The target is the FeS cluster biogenesis domain-containing protein from Lactobacillaceae, and the binder is a nanobody.

Target sequence: MKLTITSEALKRINKIMTPNDVLVLDVDDGSGGFSKSYLKHLEYQLLIVDRKILPAEFDQTLVSNIGPIYFSKDTEWFLYQNMRIEFKANSSTYRLWSTTGLLGSLPIKRAVPKAVAEIELE

Starting nanobody, the first baseline: QVQLVESGGGLVQPGGSLRLSCVASGFTSEPYKANWFRQAPGKEREFVAGVSPDGSSTYYADSVKGRFTVSRDDAKNTVYLQMNSLKPEDTGVYYCKRTLILSRLILWGQGTQVTVSS

Predicted starting complex, target first:
Amino acid sequence: MKLTITSEALKRINKIMTPNDVLVLDVDDGSGGFSKSYLKHLEYQLLIVDRKILPAEFDQTLVSNIGPIYFSKDTEWFLYQNMRIEFKANSSTYRLWSTTGLLGSLPIKRAVPKAVAEIELE
Amino acid sequence: QVQLVESGGGLVQPGGSLRLSCVASGFTSEPYKANWFRQAPGKEREFVAGVSPDGSSTYYADSVKGRFTVSRDDAKNTVYLQMNSLKPEDTGVYYCKRTLILSRLILWGQGTQVTVSS
Repeated sequence: MKLTITSEALKRINKIMTPNDVLVLDVDDGSGGFSKSYLKHLEYQLLIVDRKILPAEFDQTLVSNIGPIYFSKDTEWFLYQNMRIEFKANSSTYRLWSTTGLLGSLPIKRAVPKAVAEIELE
Repeated sequence: QVQLVESGGGLVQPGGSLRLSCVASGFTSEPYKANWFRQAPGKEREFVAGVSPDGSSTYYADSVKGRFTVSRDDAKNTVYLQMNSLKPEDTGVYYCKRTLILSRLILWGQGTQVTVSS
């Protein structure tokens, strides 16, 4: 399973990463450690996460030109053998592609797992 | 339109067992992954168990591992959660969820109450 990041997208992602960060390709179906509640459709997102707080469910990796990208095994059925992230300059958005076509828009953001966020709210 | 209906909840003593069922009404041949979630009063909904579309892989939260078993019967369009050695902390509303592989729709049941108390 491989993910290729185009040069402009790669440049932008590298600007916001630190050495302690890992990348997560999250398939948000409303159930994972980074999920929003009560989604009607699954959503893809690329998350920048401090490796010390990465939830254990993200124990799978895919190969990319930015290094390993983590994902959860129970979401592998929504992922493809060859995927690509591109940046669309005219809308300032990222898109995720497979060999079968566009998978959707791909928000790229720093994230904290729900379990960690709940502890801090006490 | 496909709807999910849970059943099999109830009141049970600590150490007891329950079997939850999740039946889909309506017809679809679309592959799906299935999950069970639970929600205790005042808490967030939490993952309990899951099963892959082909039934080859099962997943459990650490708090239920070894006590709960998820399974599926595709001929009956039903997903089960066998809950053994129940504890008071297992009390909550249990929801089944399906994520359809092709349409990518997320379907939730309405929930069934499980209460574990003496």

Structures and outcomes alike are computed, not measured: each change in binding reflects how a structure prediction model scores that variant's interface.

Problem: Counting straight along the nanobody chain, position 59 lies in CDR2 and position 99 in CDR3. The first mutant carries tyrosine 59 to histidine and threonine 99 to valine. Does trading one ring for another, and a hydroxyl for a methyl, change the predicted binding?

Solution: The pair is predicted to be tolerated, scoring about level with the baseline, which stays as it is. Tyr59 lies against the target's Lys73 and Asp74; His59 keeps Asp74, now with a hydrogen bond, but loses Lys73. Thr99 touches the target's Leu42 and Phe78, and Val99 keeps only Phe78. The new polar contact may offset the lost packing.

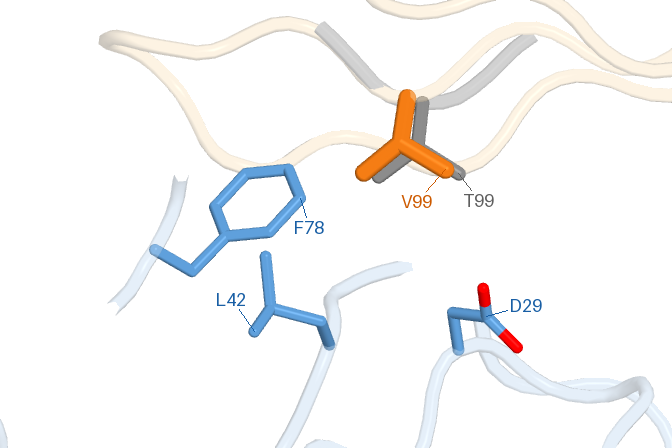
Threonine 99 to valine, with the old side chain in gray, the new one in orange and the target's Asp29, Leu42 and Phe78 in blue. Throughout, dashed lines are the polar contacts of just the one model drawn; some don't hold up in repeat predictions, and the text doesn't count them.

Problem: Two CDR3 isoleucines change together: isoleucine 101 to proline and isoleucine 106 to valine. One mutation brings in a rigid residue, the other trims a single methylene group. What happens to the mutant?

Solution: It falls far behind in the prediction, and the baseline is kept. Ile101 sits on the target's Phe78. Ile106 covers a wide patch, Asp29 and Leu39 through Leu42, and shares a backbone-to-backbone hydrogen bond with Lys40. In the mutant the model cannot place either residue with confidence. Proline's rigidity may disturb the loop, but this pair alone cannot separate the two mutations.

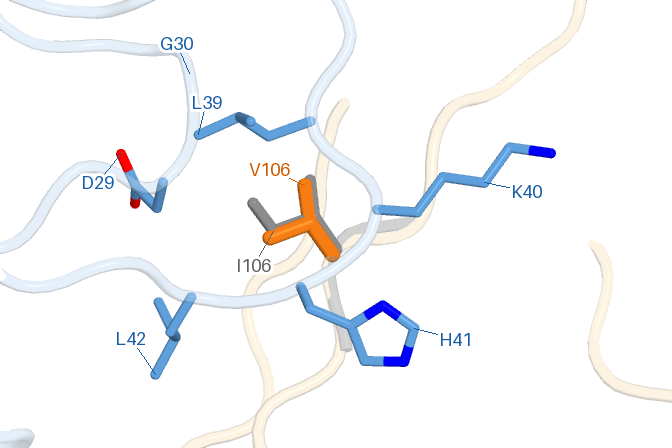
Isoleucine 106 to valine, beside the target's Asp29, Gly30, Leu39, Lys40, His41 and Leu42.

Problem: Still in CDR3, the next mutant combines threonine 99 to isoleucine with arginine 104 to proline. Can the loop take a larger greasy residue at one site and a proline at the other?

Solution: Together they are predicted to be severely damaging, so neither is carried forward. In the baseline, Arg104 packs on the target's Leu42 and Tyr44 and pairs with Leu42 backbone to backbone, while Thr99 touches Leu42 and Phe78. The mutant has no reliable placement for either residue. Proline lacks the backbone N–H that other residues have, a plausible handicap where the backbone itself makes contact.

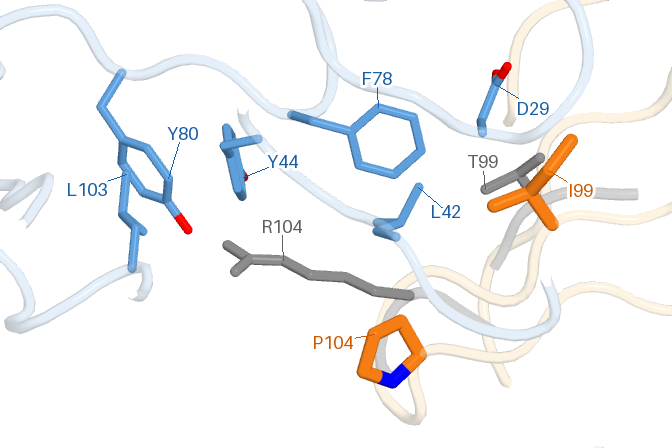
Arginine 104 to proline and threonine 99 to isoleucine, with the target's Asp29, Leu42, Tyr44, Phe78, Tyr80 and Leu103.

Problem: At the tip of CDR2, proline 53 to glycine removes a side chain while aspartate 54 to tryptophan adds a very large one. Is this a fair exchange?

Solution: The mutant underperforms in silico, by a plain margin, and the baseline remains. Pro53 and Asp54 both rest on the target's Trp77. After the swap, the model offers no trustworthy position for Gly53 or Trp54. Losing one surface while forcing in a bulky ring may unsettle the contact with Trp77, though the two effects cannot be told apart.

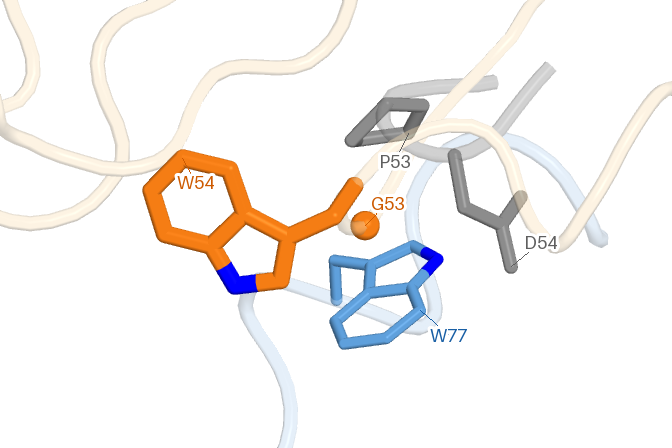
Proline 53 to glycine and aspartate 54 to tryptophan, next to the target's Trp77.

Problem: Tyrosine 59 to leucine, in CDR2, removes an aromatic ring; lysine 97 to asparagine, in CDR3, removes a positive charge. How much does the interface depend on these two?

Solution: Hardly at all, by the score: the mutant matches the baseline, which is retained. Yet the contacts shift noticeably. Lys97 has a salt bridge and hydrogen bonds with the target's Asp29 and Ser31, whereas Asn97 only grazes Asp29, and Leu59 only grazes Asp74. Meanwhile the binder's Lys33 gains a hydrogen bond to Ser31, its Asn35 gains one to Asp29, and its Phe37 reaches Gly30. These gains may compensate for the losses.

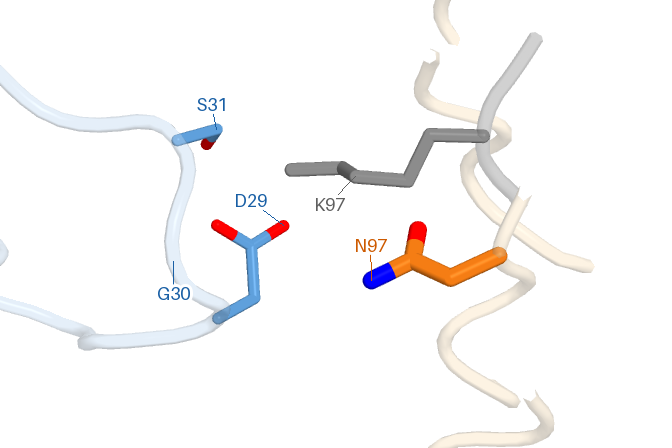
Lysine 97 to asparagine, with the target's Asp29, Gly30 and Ser31.

Problem: Serine 52 to arginine puts a long, positively charged side chain in CDR2, and leucine 100 to asparagine makes a CDR3 residue polar. Does the extra reach help?

Solution: The mutant is inferior by the score, and the baseline stands. Ser52 makes only slight contact with the target's Trp77, while Arg52 packs on Lys73. Position 100 stays at the fringe of Phe78 either way. Tyr59 gains a hydrogen bond to Asp74 but gives up Lys73, and Lys97 now packs on Ser31. Setting arginine against a lysine of the same charge is one possible cost.

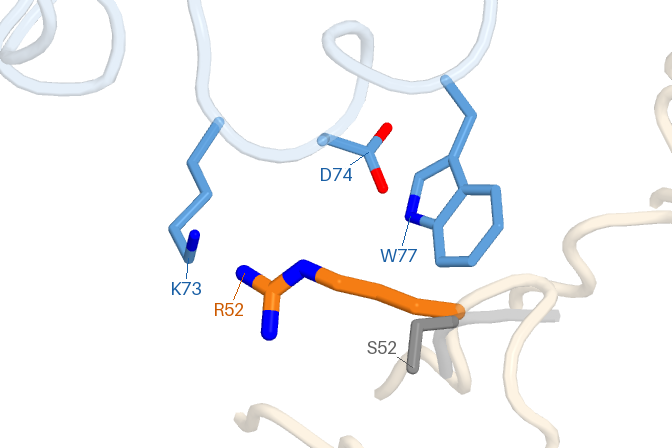
Serine 52 to arginine, with the target's Lys73, Asp74 and Trp77.

Problem: Asparagine 35 to phenylalanine, in CDR1, replaces a modest polar side chain with a large greasy one. Serine 57 to glycine, in CDR2, strips a side chain away. Both sites are at the edge of the interface. Do they matter?

Solution: The combination is expected to hurt binding badly, and the baseline is unchanged. Asn35 lightly touches the target's Asp29 and Asp74, and Ser57 lightly touches Lys73; neither replacement is placed with any certainty. A bulky apolar ring near two acidic residues seems a poor match, but glycine's share is unknown.

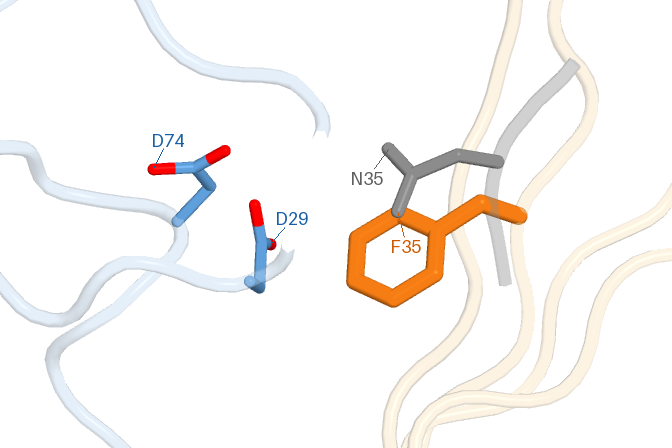
Asparagine 35 to phenylalanine, near the target's Asp29 and Asp74.

Problem: The target's Trp77 lies beneath CDR2. The next mutant adds two big aromatics there: serine 52 to tyrosine and proline 53 to tryptophan. Does more aromatic surface mean a better fit?

Solution: No, it comes out far behind in the prediction, and the baseline carries on. Ser52 has slight contact with Trp77 and Pro53 packs on it, but the model finds no dependable arrangement for Tyr52 or Trp53. Two large rings side by side may simply need more room than the site offers.

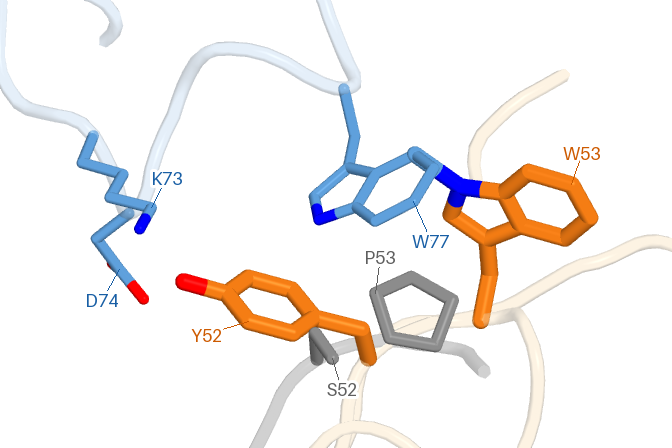
Proline 53 to tryptophan and serine 52 to tyrosine, with the target's Lys73, Asp74 and Trp77.

Problem: Tyrosine 59 to phenylalanine removes only a hydroxyl from CDR2. Threonine 99 to serine removes only a methyl from CDR3. Can such small trims register?

Solution: This mutant outperforms the baseline in silico and becomes the new baseline, carrying Phe59 and Ser99. Phe59 keeps the packing on the target's Lys73 and Asp74. Ser99 gives up Leu42, holds Phe78 and gains a hydrogen bond to Asp29. Ile101 now also reaches Trp77, while Lys33 no longer packs on Phe78. The small hydroxyl beside an acidic residue may be what helps, though the pair was scored together.

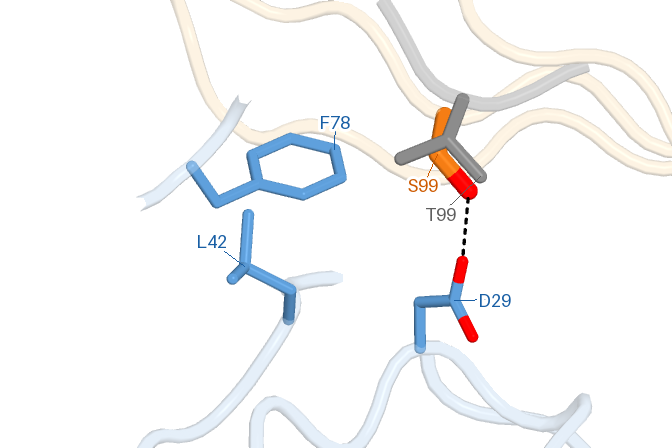
Threonine 99 to serine, with the target's Asp29, Leu42 and Phe78.

Problem: Near the end of CDR3, leucine 105 to glutamate adds a negative charge and isoleucine 106 to threonine makes a greasy residue smaller and more polar. Will the interface hold?

Solution: It is predicted to be tolerated, with no real change in score, so the baseline keeps both original residues. Leu105 packs on the target's His41, and Glu105 has no lasting contact. Ile106 loses its broad packing and its backbone pairing with Lys40; Thr106 instead hydrogen-bonds to the backbone of Leu42. Lys97 loses its salt bridge to Asp29, while Asn35 gains a hydrogen bond to that same residue. Such rearrangement may explain the even result.

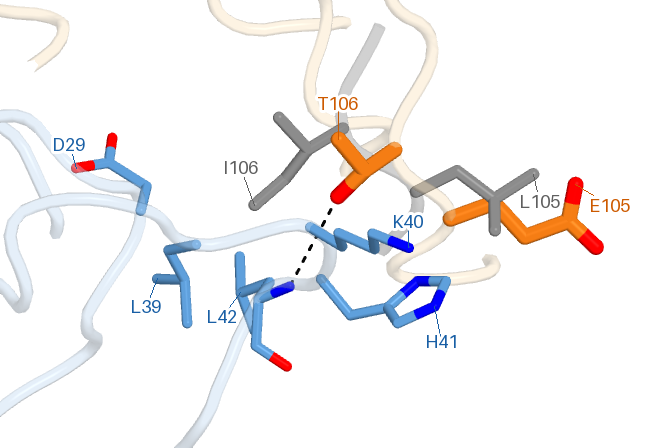
Isoleucine 106 to threonine and leucine 105 to glutamate, with the target's Asp29, Leu39, Lys40, His41 and Leu42.

Problem: Two conservative CDR3 mutations come next: isoleucine 101 to valine, slightly smaller, and arginine 104 to lysine, with the charge preserved. Is there anything to gain?

Solution: The mutant is superior by the score, and Val101 and Lys104 join the baseline. The contacts barely explain why. Val101 still packs on the target's Trp77 and Phe78, and Lys104 still packs on Leu42 and Tyr44 with its backbone pairing to Leu42 intact. The one listed gain is Lys33 returning to Phe78.

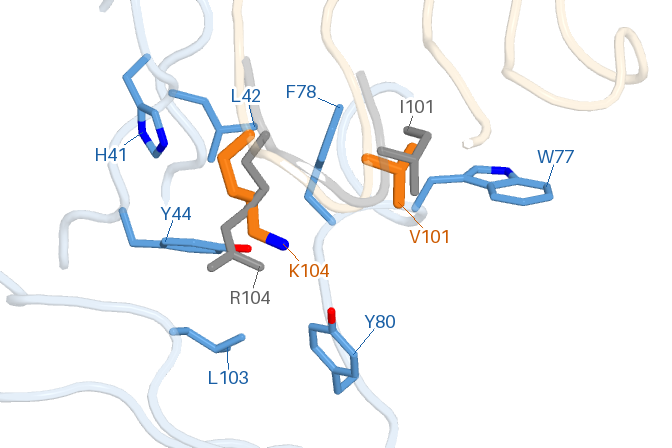
Arginine 104 to lysine and isoleucine 101 to valine, with the target's His41, Leu42, Tyr44, Trp77, Phe78, Tyr80 and Leu103.

Problem: Lysine 33 to leucine removes a positive charge from CDR1, and valine 101 to tyrosine puts a large ring into CDR3. What does the interface make of that?

Solution: The mutations are predicted to be highly damaging as a pair, and the baseline holds. Lys33 forms salt bridges with the target's Asp29 and Asp74, hydrogen-bonds to Ser31 and packs on Phe78. Val101 packs on Trp77 and Phe78. Neither new residue settles into a credible position. Leucine cannot answer two acidic residues, which is a likely part of the loss.

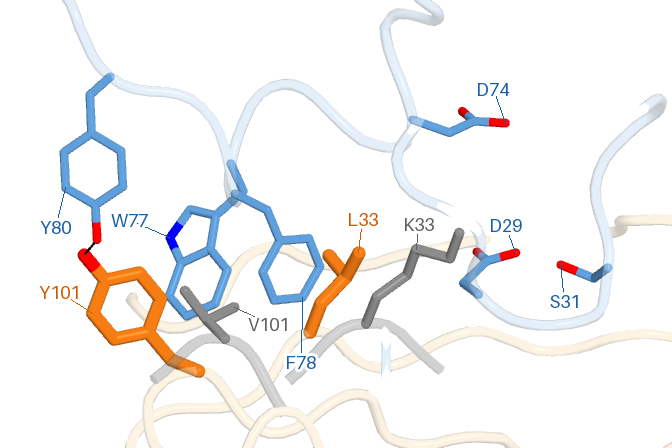
Lysine 33 to leucine and valine 101 to tyrosine, with the target's Asp29, Ser31, Asp74, Trp77, Phe78 and Tyr80.

Problem: Aspartate 54 to asparagine removes a charge from CDR2 at nearly constant size, and isoleucine 106 to valine returns in new company. What should change?

Solution: Almost nothing: the mutant ranks level with the baseline, which is not replaced. Asn54 still packs on the target's Trp77, and Val106 keeps every contact of Ile106, including the backbone pairing with Lys40. Valine is a close match in shape and polarity, so in the earlier failure proline 101 becomes the likelier culprit.

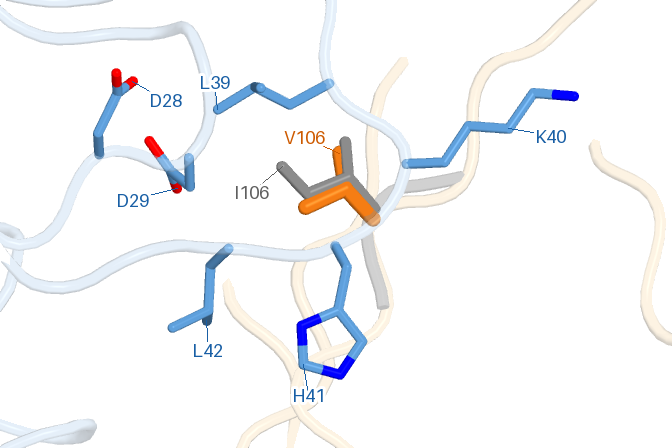
Isoleucine 106 to valine, with the target's Asp28, Asp29, Leu39, Lys40, His41 and Leu42.

Problem: Proline 31 to threonine alters CDR1, and serine 99 to glycine leaves a CDR3 position with no side chain. Is the hydroxyl at 99 missed?

Solution: The mutant comes out behind in the prediction, and the baseline survives. Ser99 hydrogen-bonds to the target's Asp29 and packs on it and Phe78; Gly99 merely brushes Phe78. Thr31 packs on Trp77 more fully than Pro31 does, and Lys33 gains a hydrogen bond to the backbone of Asp74, yet neither rescues the score. Losing the polar side chain facing Asp29 is a reasonable suspect.

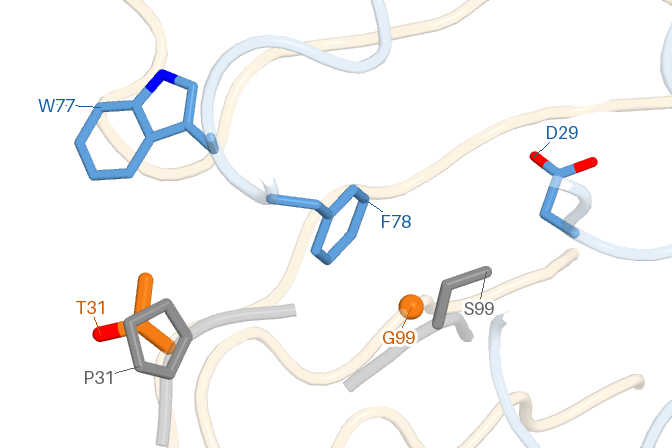
Serine 99 to glycine and proline 31 to threonine, with the target's Asp29, Trp77 and Phe78.

Problem: Asparagine 35 to phenylalanine appears again in CDR1, now beside lysine 104 to leucine in CDR3. Does the new partner change the outcome?

Solution: The pair is expected to hurt a great deal, leaving the baseline untouched. Asn35 lightly touches the target's Ser31, and Lys104 packs on Leu42 and Tyr44 while pairing with the Leu42 backbone. Neither replacement has a secure placement. Phe35 has now accompanied two large losses, so its bulk is suspect, but Leu104 may contribute.

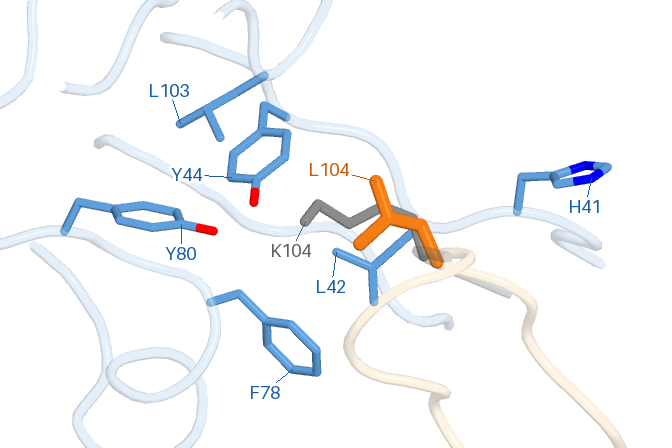
Lysine 104 to leucine, with the target's His41, Leu42, Tyr44, Phe78, Tyr80 and Leu103.

Problem: Serine 52 to leucine gives CDR2 a mid-sized greasy side chain, and lysine 104 to glutamine exchanges a charge in CDR3 for a neutral polar group. Where does this leave the design?

Solution: It is predicted to be advantageous, and both mutations enter the baseline. Leu52 packs on the target's Asp74, Glu76 and Trp77, where Ser52 only skims Trp77. Gln104 keeps Leu42 and its backbone pairing, trades Tyr44 for His41, and adds a hydrogen bond to the backbone of Leu103. Asp54 loses its packing on Trp77. Added apolar contact and a neutral polar group may both help.

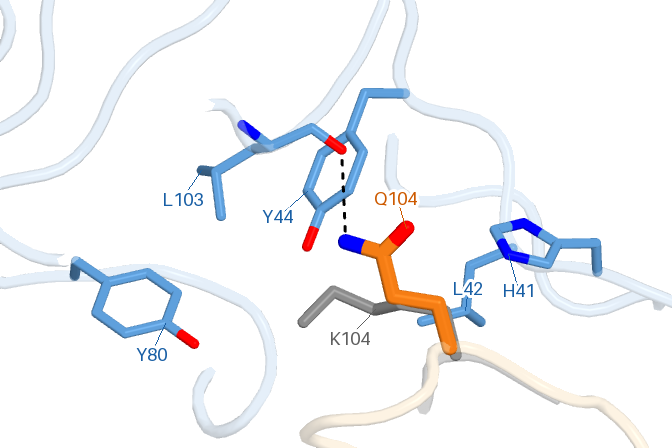
Lysine 104 to glutamine, with the target's His41, Leu42, Tyr44, Tyr80 and Leu103.

This last baseline is the best design overall, ranked far above the start, with a predicted interface of moderate confidence. It carries Leu52, Phe59, Ser99, Val101 and Gln104.

Final nanobody sequence: QVQLVESGGGLVQPGGSLRLSCVASGFTSEPYKANWFRQAPGKEREFVAGVLPDGSSTFYADSVKGRFTVSRDDAKNTVYLQMNSLKPEDTGVYYCKRSLVLSQLILWGQGTQVTVSS

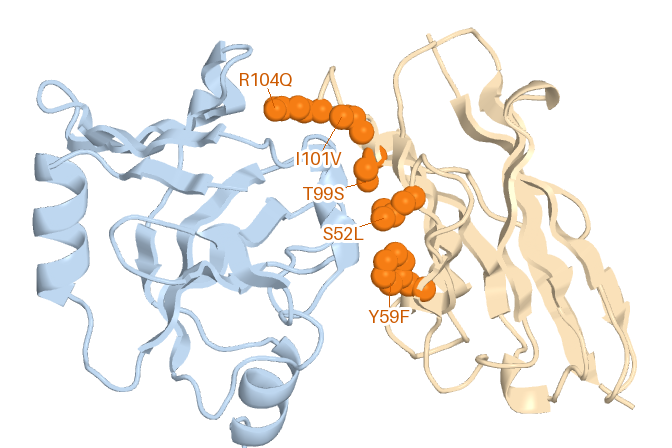
The whole final complex, with the target in pale blue, the binder in pale orange and the side chains that differ from the start as orange spheres.

What does this target want from a binder? The predictions favor a positive side chain at 33, facing the target's Asp29 and Asp74; its one replacement, leucine, fails badly, though alongside tyrosine 101. Lys97 also meets Asp29, but seems less essential, since asparagine is tolerated there. At 99, a small hydroxyl-bearing residue looks best: serine is in a winning pair, glycine and isoleucine in losing ones.

Around Trp77 and Phe78, moderate apolar side chains are favored. Leucine suits 52 better than arginine or tyrosine did, valine suits 101, and proline 53 is best left alone. Position 59 is forgiving, with phenylalanine in the best design. At 104, glutamine and lysine appear in improved designs, while proline and leucine appear in poor ones. Position 106 accepts valine or even threonine.

What the predictions advise against is bulk at 35, crowded aromatics at 52 and 53, and proline in the CDR3 stretch that pairs with the target. Because every mutant changed two residues at once, these remain leanings rather than rules.